# Designing a minibinder against shikimate kinase 2

A tryptophan stands out in this site on shikimate kinase 2 from Escherichia coli, offering a broad aromatic surface for packing. The site also includes several arginines and a loop bearing proline and leucine.

Target sequence: MTQPLFLIGPRGCGKTTVGMALADSLNRRFVDTDQWLQSQLNMTVAEIVEREEWAGFRARETAALEAVTAPSTVIATGGGIILTEFNRHFMQNNGIVVYLCAPVSVLVNRLQAAPEEDLRPTLTGKPLSEEVQEVLEERDALYREVAHIIIDATNEPSQVISEIRSALAQTINC

Starting minibinder, 64 residues: MKKFADLSPEERFKLFAEYAADGFMSIKAMKRFLEKVEKDPEFQKKYGKNFKKEFEDFLKEYLQ

Folding the sequences together gives this model.
């Protein structure tokens, strides 16, 4: 079984860290859609929106998802990919979707531990914890609906990977 | 650390684009941002021609 593996979840859930380690554990390739998009375009998101508008940005985000999807690949998805209906159906139809789930407090702590991340202002003036809570309130059900596998990502990466591998073995064998 | 009130229109546009694309903002937060910049003449002069309409159209497709 070499189906693509898509990791989904909110910012701070560990998609890249867990994804890299999982790919290594499975002897598969690792791709992060945000990193791929930035490297291919050599443009910031703001530059894309300014030149091609939001529709142009959305099209490029979907193209990135499609371009990186391949057999024997673990794909860490950007946090906004889940919001587009086409992307959700694409992932469900073209691989196994794994939701890395964590509570608000864990997500906030992880975001604050990243120096560059904790220096960003909220654009609404609300505390980070309230912004994260609103994101989860809007999206947790969506992540659960899209995902084939839901994993508690609060544990150490090695344990999270072990749980993913165990769930994959059960899913693939059925 | 800068607060929202200290950001220039260019900084607001850039951070909003990054946050929205990264899925860092809730849809409620995005709408609150749009309300704030709708009343900002400098932002509207530079970005407002199509920005609100395009982004509202973009939001309609979220969570369908």
């Amino acid at each position: 079984m070499t189906q693509p593996l898509f990791l989904i979840g909110p910012r701070g859930c560990g998609k890249t860290t867990v994804g890299m380690a999982l790919a290594d554990s499975l002897n598969r390739r690792f791709v992060d859609t945000d990193q791929w998009l930035q490297s291919q375009l050599n443009m910031t998101v703001a530059e894309i929106v300014e030149r091609e508008e939001w529709a142009g940005f959305r099209a490029r985000e979907t193209a990135a998802l499609e371009a990186v999807t391949a057999p024997s690949t673990v794909i860490a998805t950007g946090g906004g990919i889940i919001l587009t209906e086409f992307n959700r159906h694409f992932m469900q139809n073209n691989g196994i979707v794994v939701y890395l789930c964590a509570p608000v407090s864990v997500l906030v702590n992880r975001l604050q531990a990243a120096p560059e991340e904790d220096l960003r202002p909220t654009l609404t003036g609300k505390p980070l914890s309230e912004e994260v809570q609103e994101v989860l309130e809007e999206r947790d059900a969506l992540y659960r609906e899209v995902a084939h596998i839901i994993i508690d990502a609060t544990n150490e990466p090695s344990q999270v990977i072990s749980e993913i591998r165990s769930a994959l073995a059960q899913t693939i064998n059925c | 650390m800068k607060k929202f009130a200290d950001l220039s229109p260019e900084e607001r546009f850039k951070l909003f684009a990054e946050y929205a694309a990264d899925g860092f903002m809730s849809i409620k937060a995005m709408k609150r941002f749009l309300e704030k910049v709708e009343k900002d003449p400098e932002f509207q002069k530079k970005y407002g021609k199509n920005f609100k309409k395009e982004f509202e159209d973009f939001l309609k497709e979220y969570l369908q």

All structures and effects on binding described here come from computational prediction, not measurement. Each mutant is compared with the reference, the best design so far, and mutations always refer to the binder.

## 1. A17I/E18K

A17I/E18K is predicted to weaken binding slightly. In helix 1, isoleucine keeps alanine's contacts with target A46, V49 and W54 and adds V45. Lysine reaches target E117 but brings positive charge near R11, a possible source of repulsion.

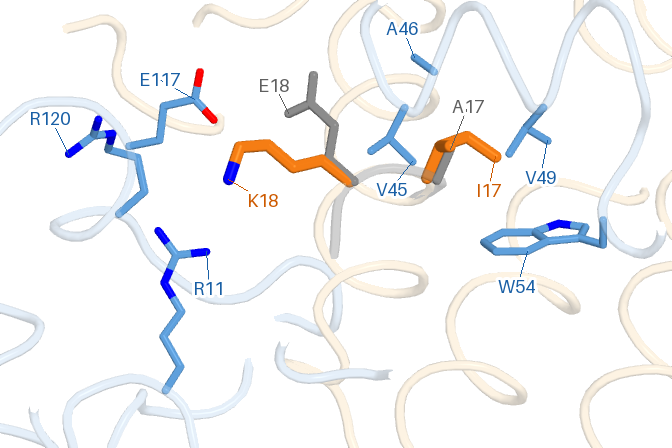
A17I/E18K near target R11, V45, A46, V49, W54 and E117, with old side chains gray, new ones orange and target residues blue. In every panel, a dashed line is a polar contact in that particular model; the text follows the consensus of the predictions, so the two can differ.

## 2. K14E/F24E/Y62M

K14E/F24E/Y62M is predicted to destabilize the complex greatly. In the reference, binder K14 rests on target A46, F24 on target R11, L111 and L128, and Y62 on target L83. The mutant cannot be placed reliably, so its contacts cannot explain the loss.

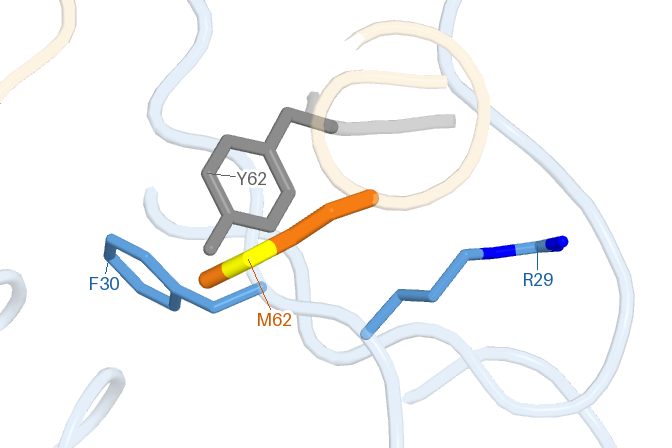
Y62M near target R29 and F30, with the old binder overlaid on the new pose.

## 3. K36A/L63A

K36A/L63A is computed to be roughly neutral. Removing the helix 2 lysine gives up a hydrogen bond to the backbone of target T124, while the new alanine in helix 3 meets target L142. That hydrogen bond seems dispensable or compensated here.

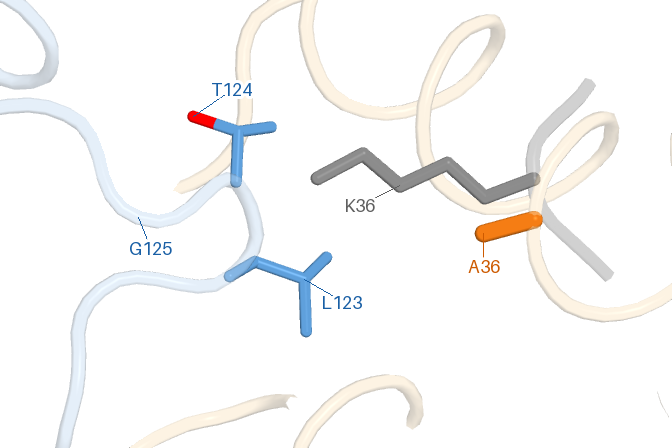
K36A beside target L123, T124 and G125.

## 4. A17I

A17I alone is predicted to leave binding about the same. Isoleucine again adds target V45, but binder F13, L15 and F16 each lose some packing. Extra bulk seems to redistribute the contacts along helix 1 without net gain.

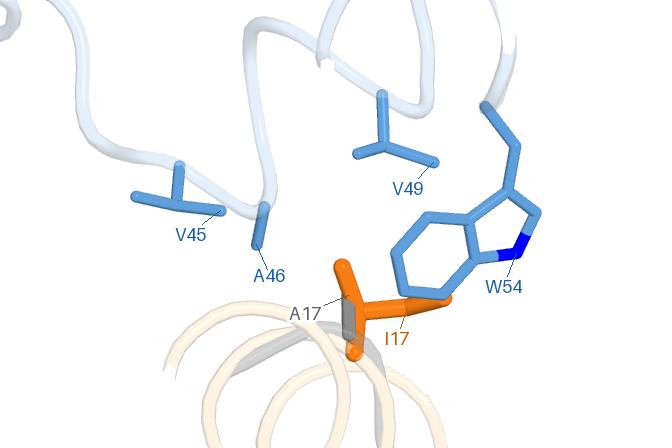
A17I among target V45, A46, V49 and W54.

## 5. M1I/D22L

M1I/D22L is computed to be unfavorable. Binder position 1 remains peripheral. Leucine in helix 1 lies against target D34 and V45, with backbone hydrogen bonds to G79 and G80, but gives up aspartate's salt bridge to target R11. The lost charge may outweigh these gains.

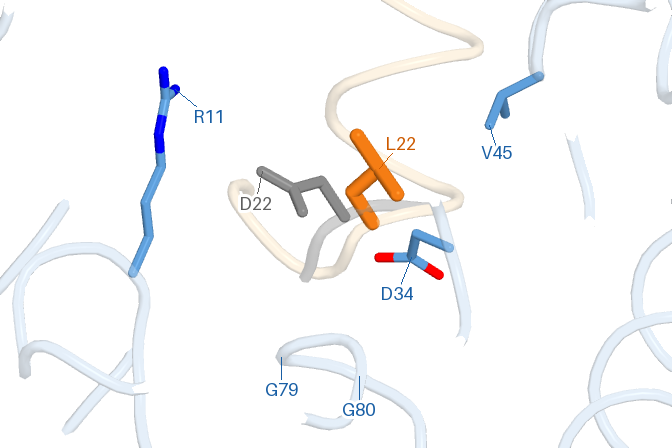
D22L with target R11, D34, V45, G79 and G80.

## 6. Y19L/I27K/F33L

Y19L/I27K/F33L is predicted to weaken binding sharply, leaving no dependable pose. The original tyrosine lies along target R120, P121 and L123 and hydrogen-bonds to the P121 backbone, which a leucine side chain cannot do. Binder I27 and F33 touch target E138 and L123 respectively, so any of the mutations could contribute.

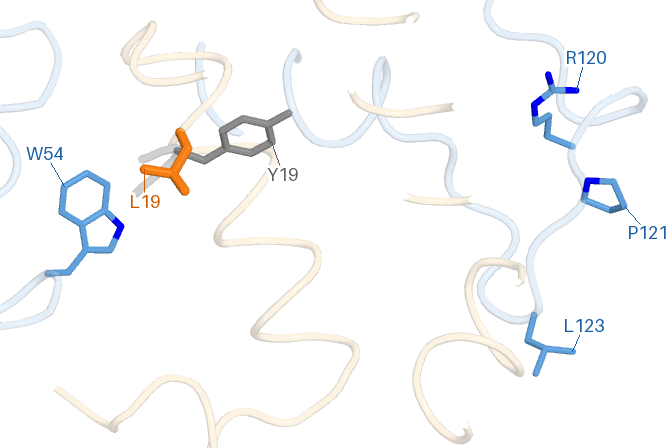
Y19L with target W54, R120, P121 and L123.

## 7. F24D

F24D is predicted to strengthen binding slightly and becomes the reference. This loop position trades hydrophobic contact with target L111 and L128 for salt bridges to R11 and R120. A carboxylate apparently suits these arginines a little better than an aromatic ring does.

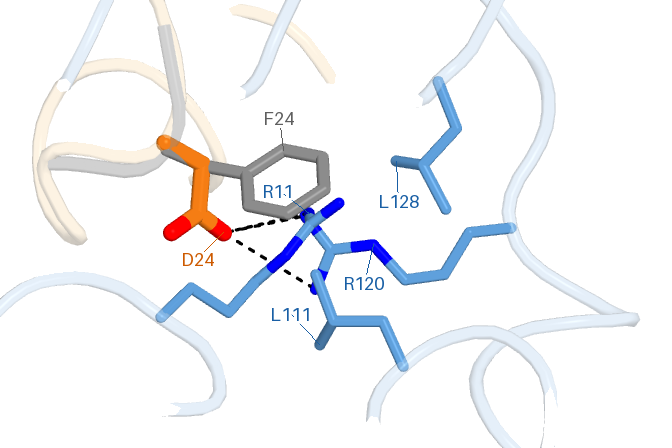
F24D among target R11, L111, R120 and L128.

## 8. F13A/Y62D

F13A/Y62D is computed to be highly unfavorable. It removes aromatic rings from helices 1 and 3: phenylalanine covers target V49 and E50, and tyrosine target R58 and L83. Lost packing is a plausible cause, though the mutant's placement is too uncertain to tell.

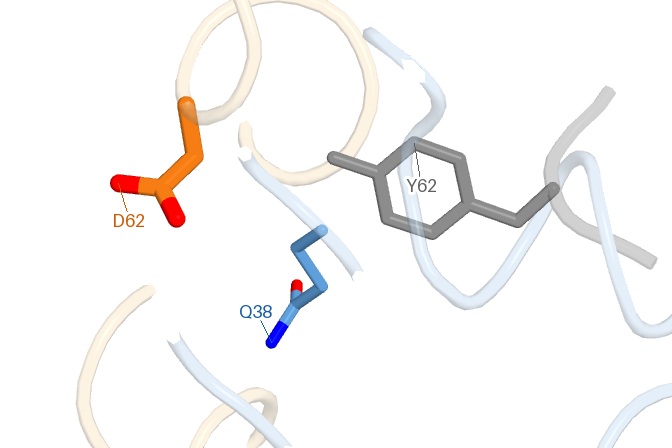
Y62D near target Q38, with the old binder overlaid on the new pose.

## 9. L63A

L63A alone is computed to be probably unfavorable. The helix 3 leucine only grazes target L83 and L142, and alanine makes no lasting contact. Such small changes offer little explanation.

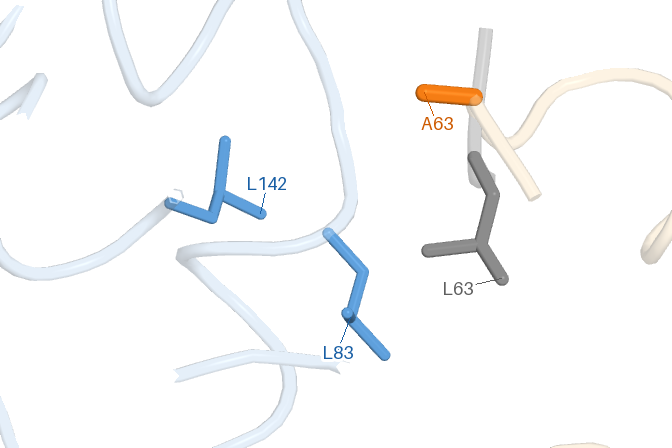
L63A beside target L83 and L142.

## 10. A20E/D22A/E54L

A20E/D22A/E54L is predicted to destabilize the complex. The new glutamate forms a salt bridge with target R58, and the other mutations remove negative charges near target D34 and E53. However, binder F55 and F58 lose their hold on target W54, suggesting that better charge pairing comes at the expense of helix 3 packing.

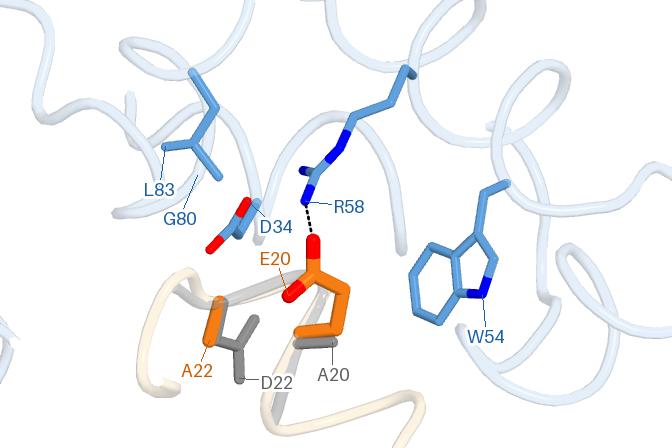
D22A and A20E with target D34, W54, R58, G80 and L83.

## 11. E18M/E54R

E18M/E54R is predicted to weaken binding greatly. Binder E18 only brushes target V45, and arginine might seem a natural partner for target E53, which binder E54 faces. The mutant has no trustworthy pose, and the old contacts do not explain why.

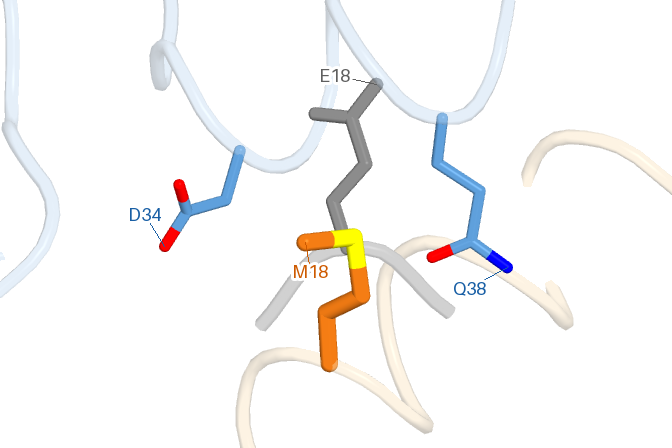
E18M near target D34 and Q38, with the old binder overlaid on the new pose.

## 12. A20E

On its own, A20E is predicted to destabilize the complex severely, leaving its arrangement uncertain. The helix 1 alanine sits against target W54, where a longer, charged side chain may be hard to accommodate.

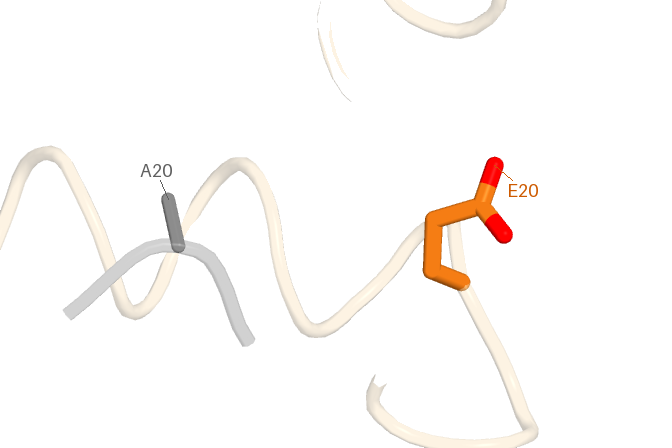
A20E with the old binder overlaid on the new pose and no target residue close enough to draw.

## 13. D22A/E54L/Y62M

D22A/E54L/Y62M is predicted to stabilize the complex and is carried forward as the reference. Alanine removes a like charge near target D34. Leucine removes another near target E53 and spreads onto V49 and W54, while methionine keeps tyrosine's contact with target L83 but not R58. A less polar helix 3 plausibly suits this surface, although no mutation is isolated.

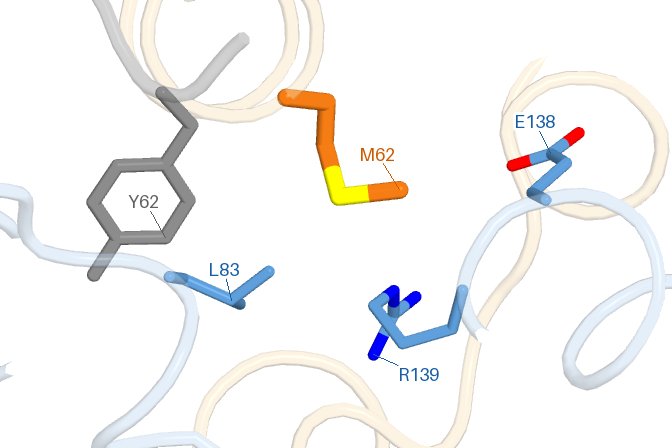
Y62M with target L83, E138 and R139, the old binder overlaid on the new pose.

## 14. A17I/A20E/M25L

A17I/A20E/M25L is computed to be unfavorable. Isoleucine broadens the packing around target A46, and leucine preserves methionine's contacts with target L123 and R139. Glutamate again pairs with target R58, yet its result alone makes it the likeliest liability.

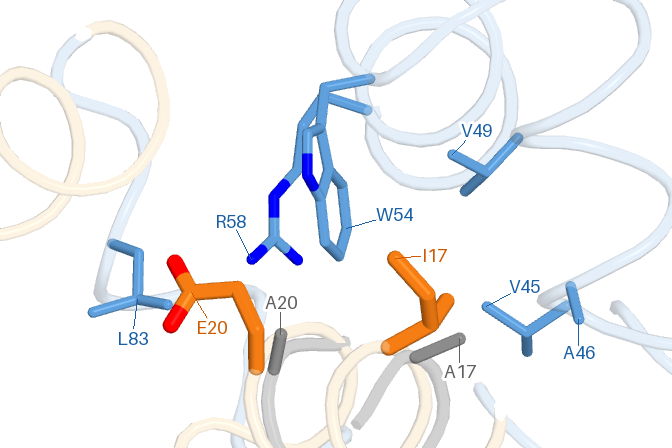
A17I and A20E with target V45, A46, V49, W54, R58 and L83.

## 15. M1S/A20H/I27P

With M1S/A20H/I27P, predicted binding is essentially unchanged. Serine hydrogen-bonds to the backbone of target D118, and histidine retains alanine's contacts with target W54 and R58. Proline, lacking an amide hydrogen, loses the backbone hydrogen bond to target E138. In this combination, binder position 20 tolerates a larger residue.

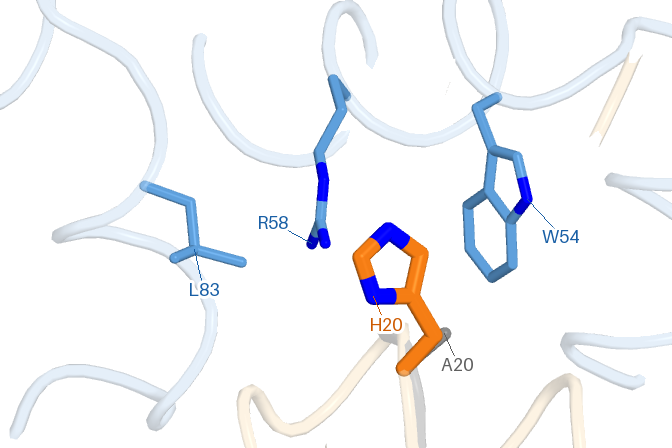
A20H beside target W54, R58 and L83.

## 16. Y19H/K28H/F33W

Y19H/K28H/F33W is computed to be strongly unfavorable, with no reliable binding mode. In the reference, binder Y19 and F33 both lean on target L123, and binder K28 on target E134. As in mutant 6, disturbing the aromatic pair may be costly, but the individual effects cannot be separated.

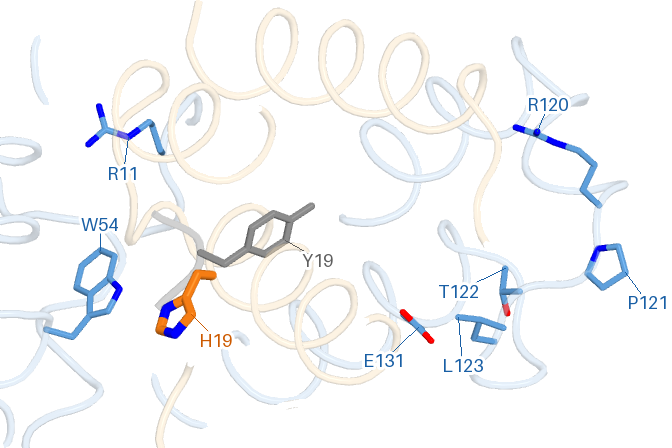
Y19H with target R120, P121, T122, L123 and E131.

## 17. M1S/A22D

M1S/A22D is predicted to strengthen binding and becomes the reference. Serine has no stable target contact. The restored aspartate keeps the backbone hydrogen bond to target G80 and adds a salt bridge to R120, which may outweigh its proximity to target D34. This suggests that mutant 13 owes its gain to the helix 3 mutations.

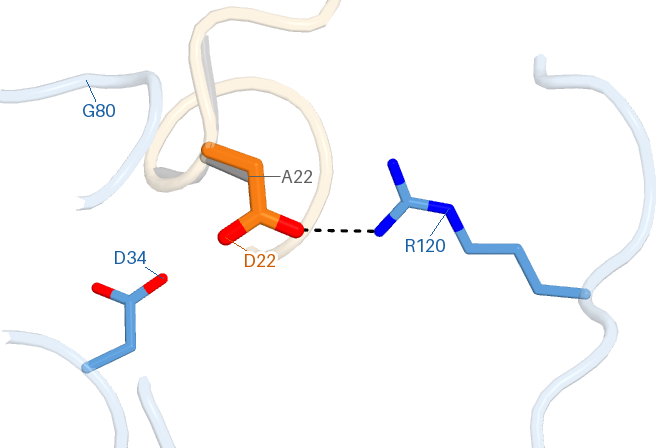
A22D with target D34, G80 and R120.

## 18. E18A/A20K/K36A

E18A/A20K/K36A is predicted to weaken binding. Binder position 18 stays marginal, and position 36 lets go of target T124. The new lysine still touches target W54 but puts positive charge beside R58, a likely penalty.

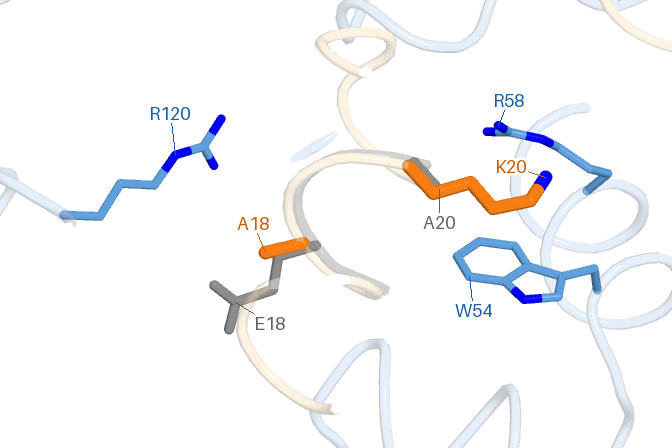
A20K and E18A with target W54, R58 and R120.

## 19. Y19I/E61M

Y19I/E61M is predicted to destabilize the complex. Isoleucine keeps contact with target R120 and L123 but loses T122 and the hydrogen bond to P121. Methionine in helix 3 gives up glutamate's hydrogen bond to target W54 and salt bridge to R58. Nonpolar contact seems not to replace these polar interactions.

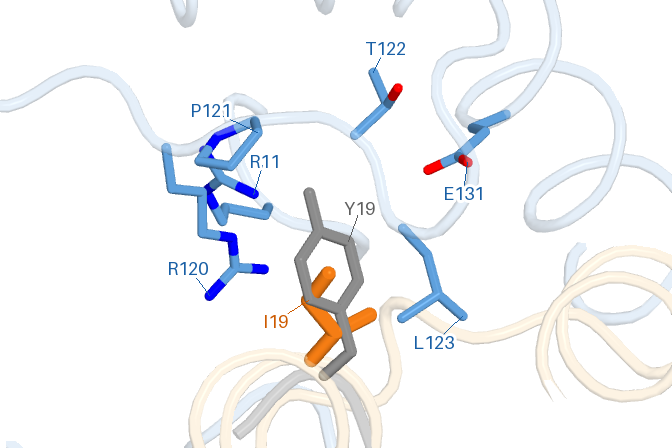
Y19I with target R11, R120, P121, T122, L123 and E131.

## The resulting design

Mutant 17 is the best overall and is predicted to bind far better than the start. It carries M1S/F24D/E54L/Y62M, with binder position 22 back at aspartate.

Final sequence: SKKFADLSPEERFKLFAEYAADGDMSIKAMKRFLEKVEKDPEFQKKYGKNFKKLFEDFLKEMLQ

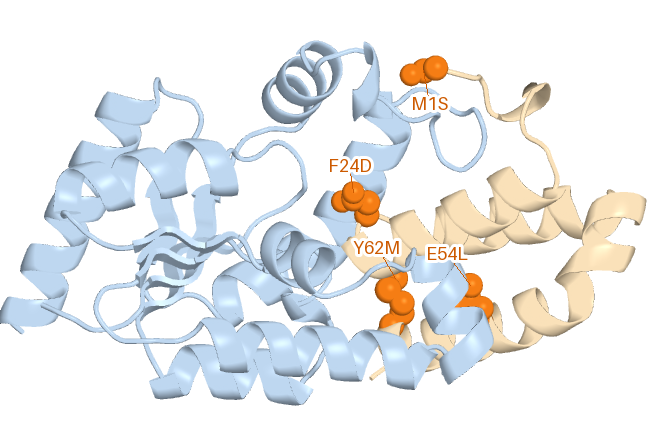
The final complex, with the target pale blue, the binder pale orange and side chains that differ from the start as orange spheres.

## What this target wants

The predictions favor aspartates at binder positions 22 and 24, facing the target's R11 and R120 pair. On helix 3 they favor hydrophobic residues, introduced together: leucine at 54 against target V49 and W54, and methionine at 62 against target L83.

They also favor keeping binder Y19 and F33 against target L123, and binder E61 paired with target R58, though this evidence comes from combined mutations. Binder residues 23 to 27 supply hydrogen bonds, mostly through their backbone, to target E134, E138 and R139.

Binder position 20, against target W54, is best left as alanine, with histidine apparently tolerated. The predictions argue against either charge there, even one that forms a salt bridge, and against stripping the large side chains from binder positions 13 and 62 together.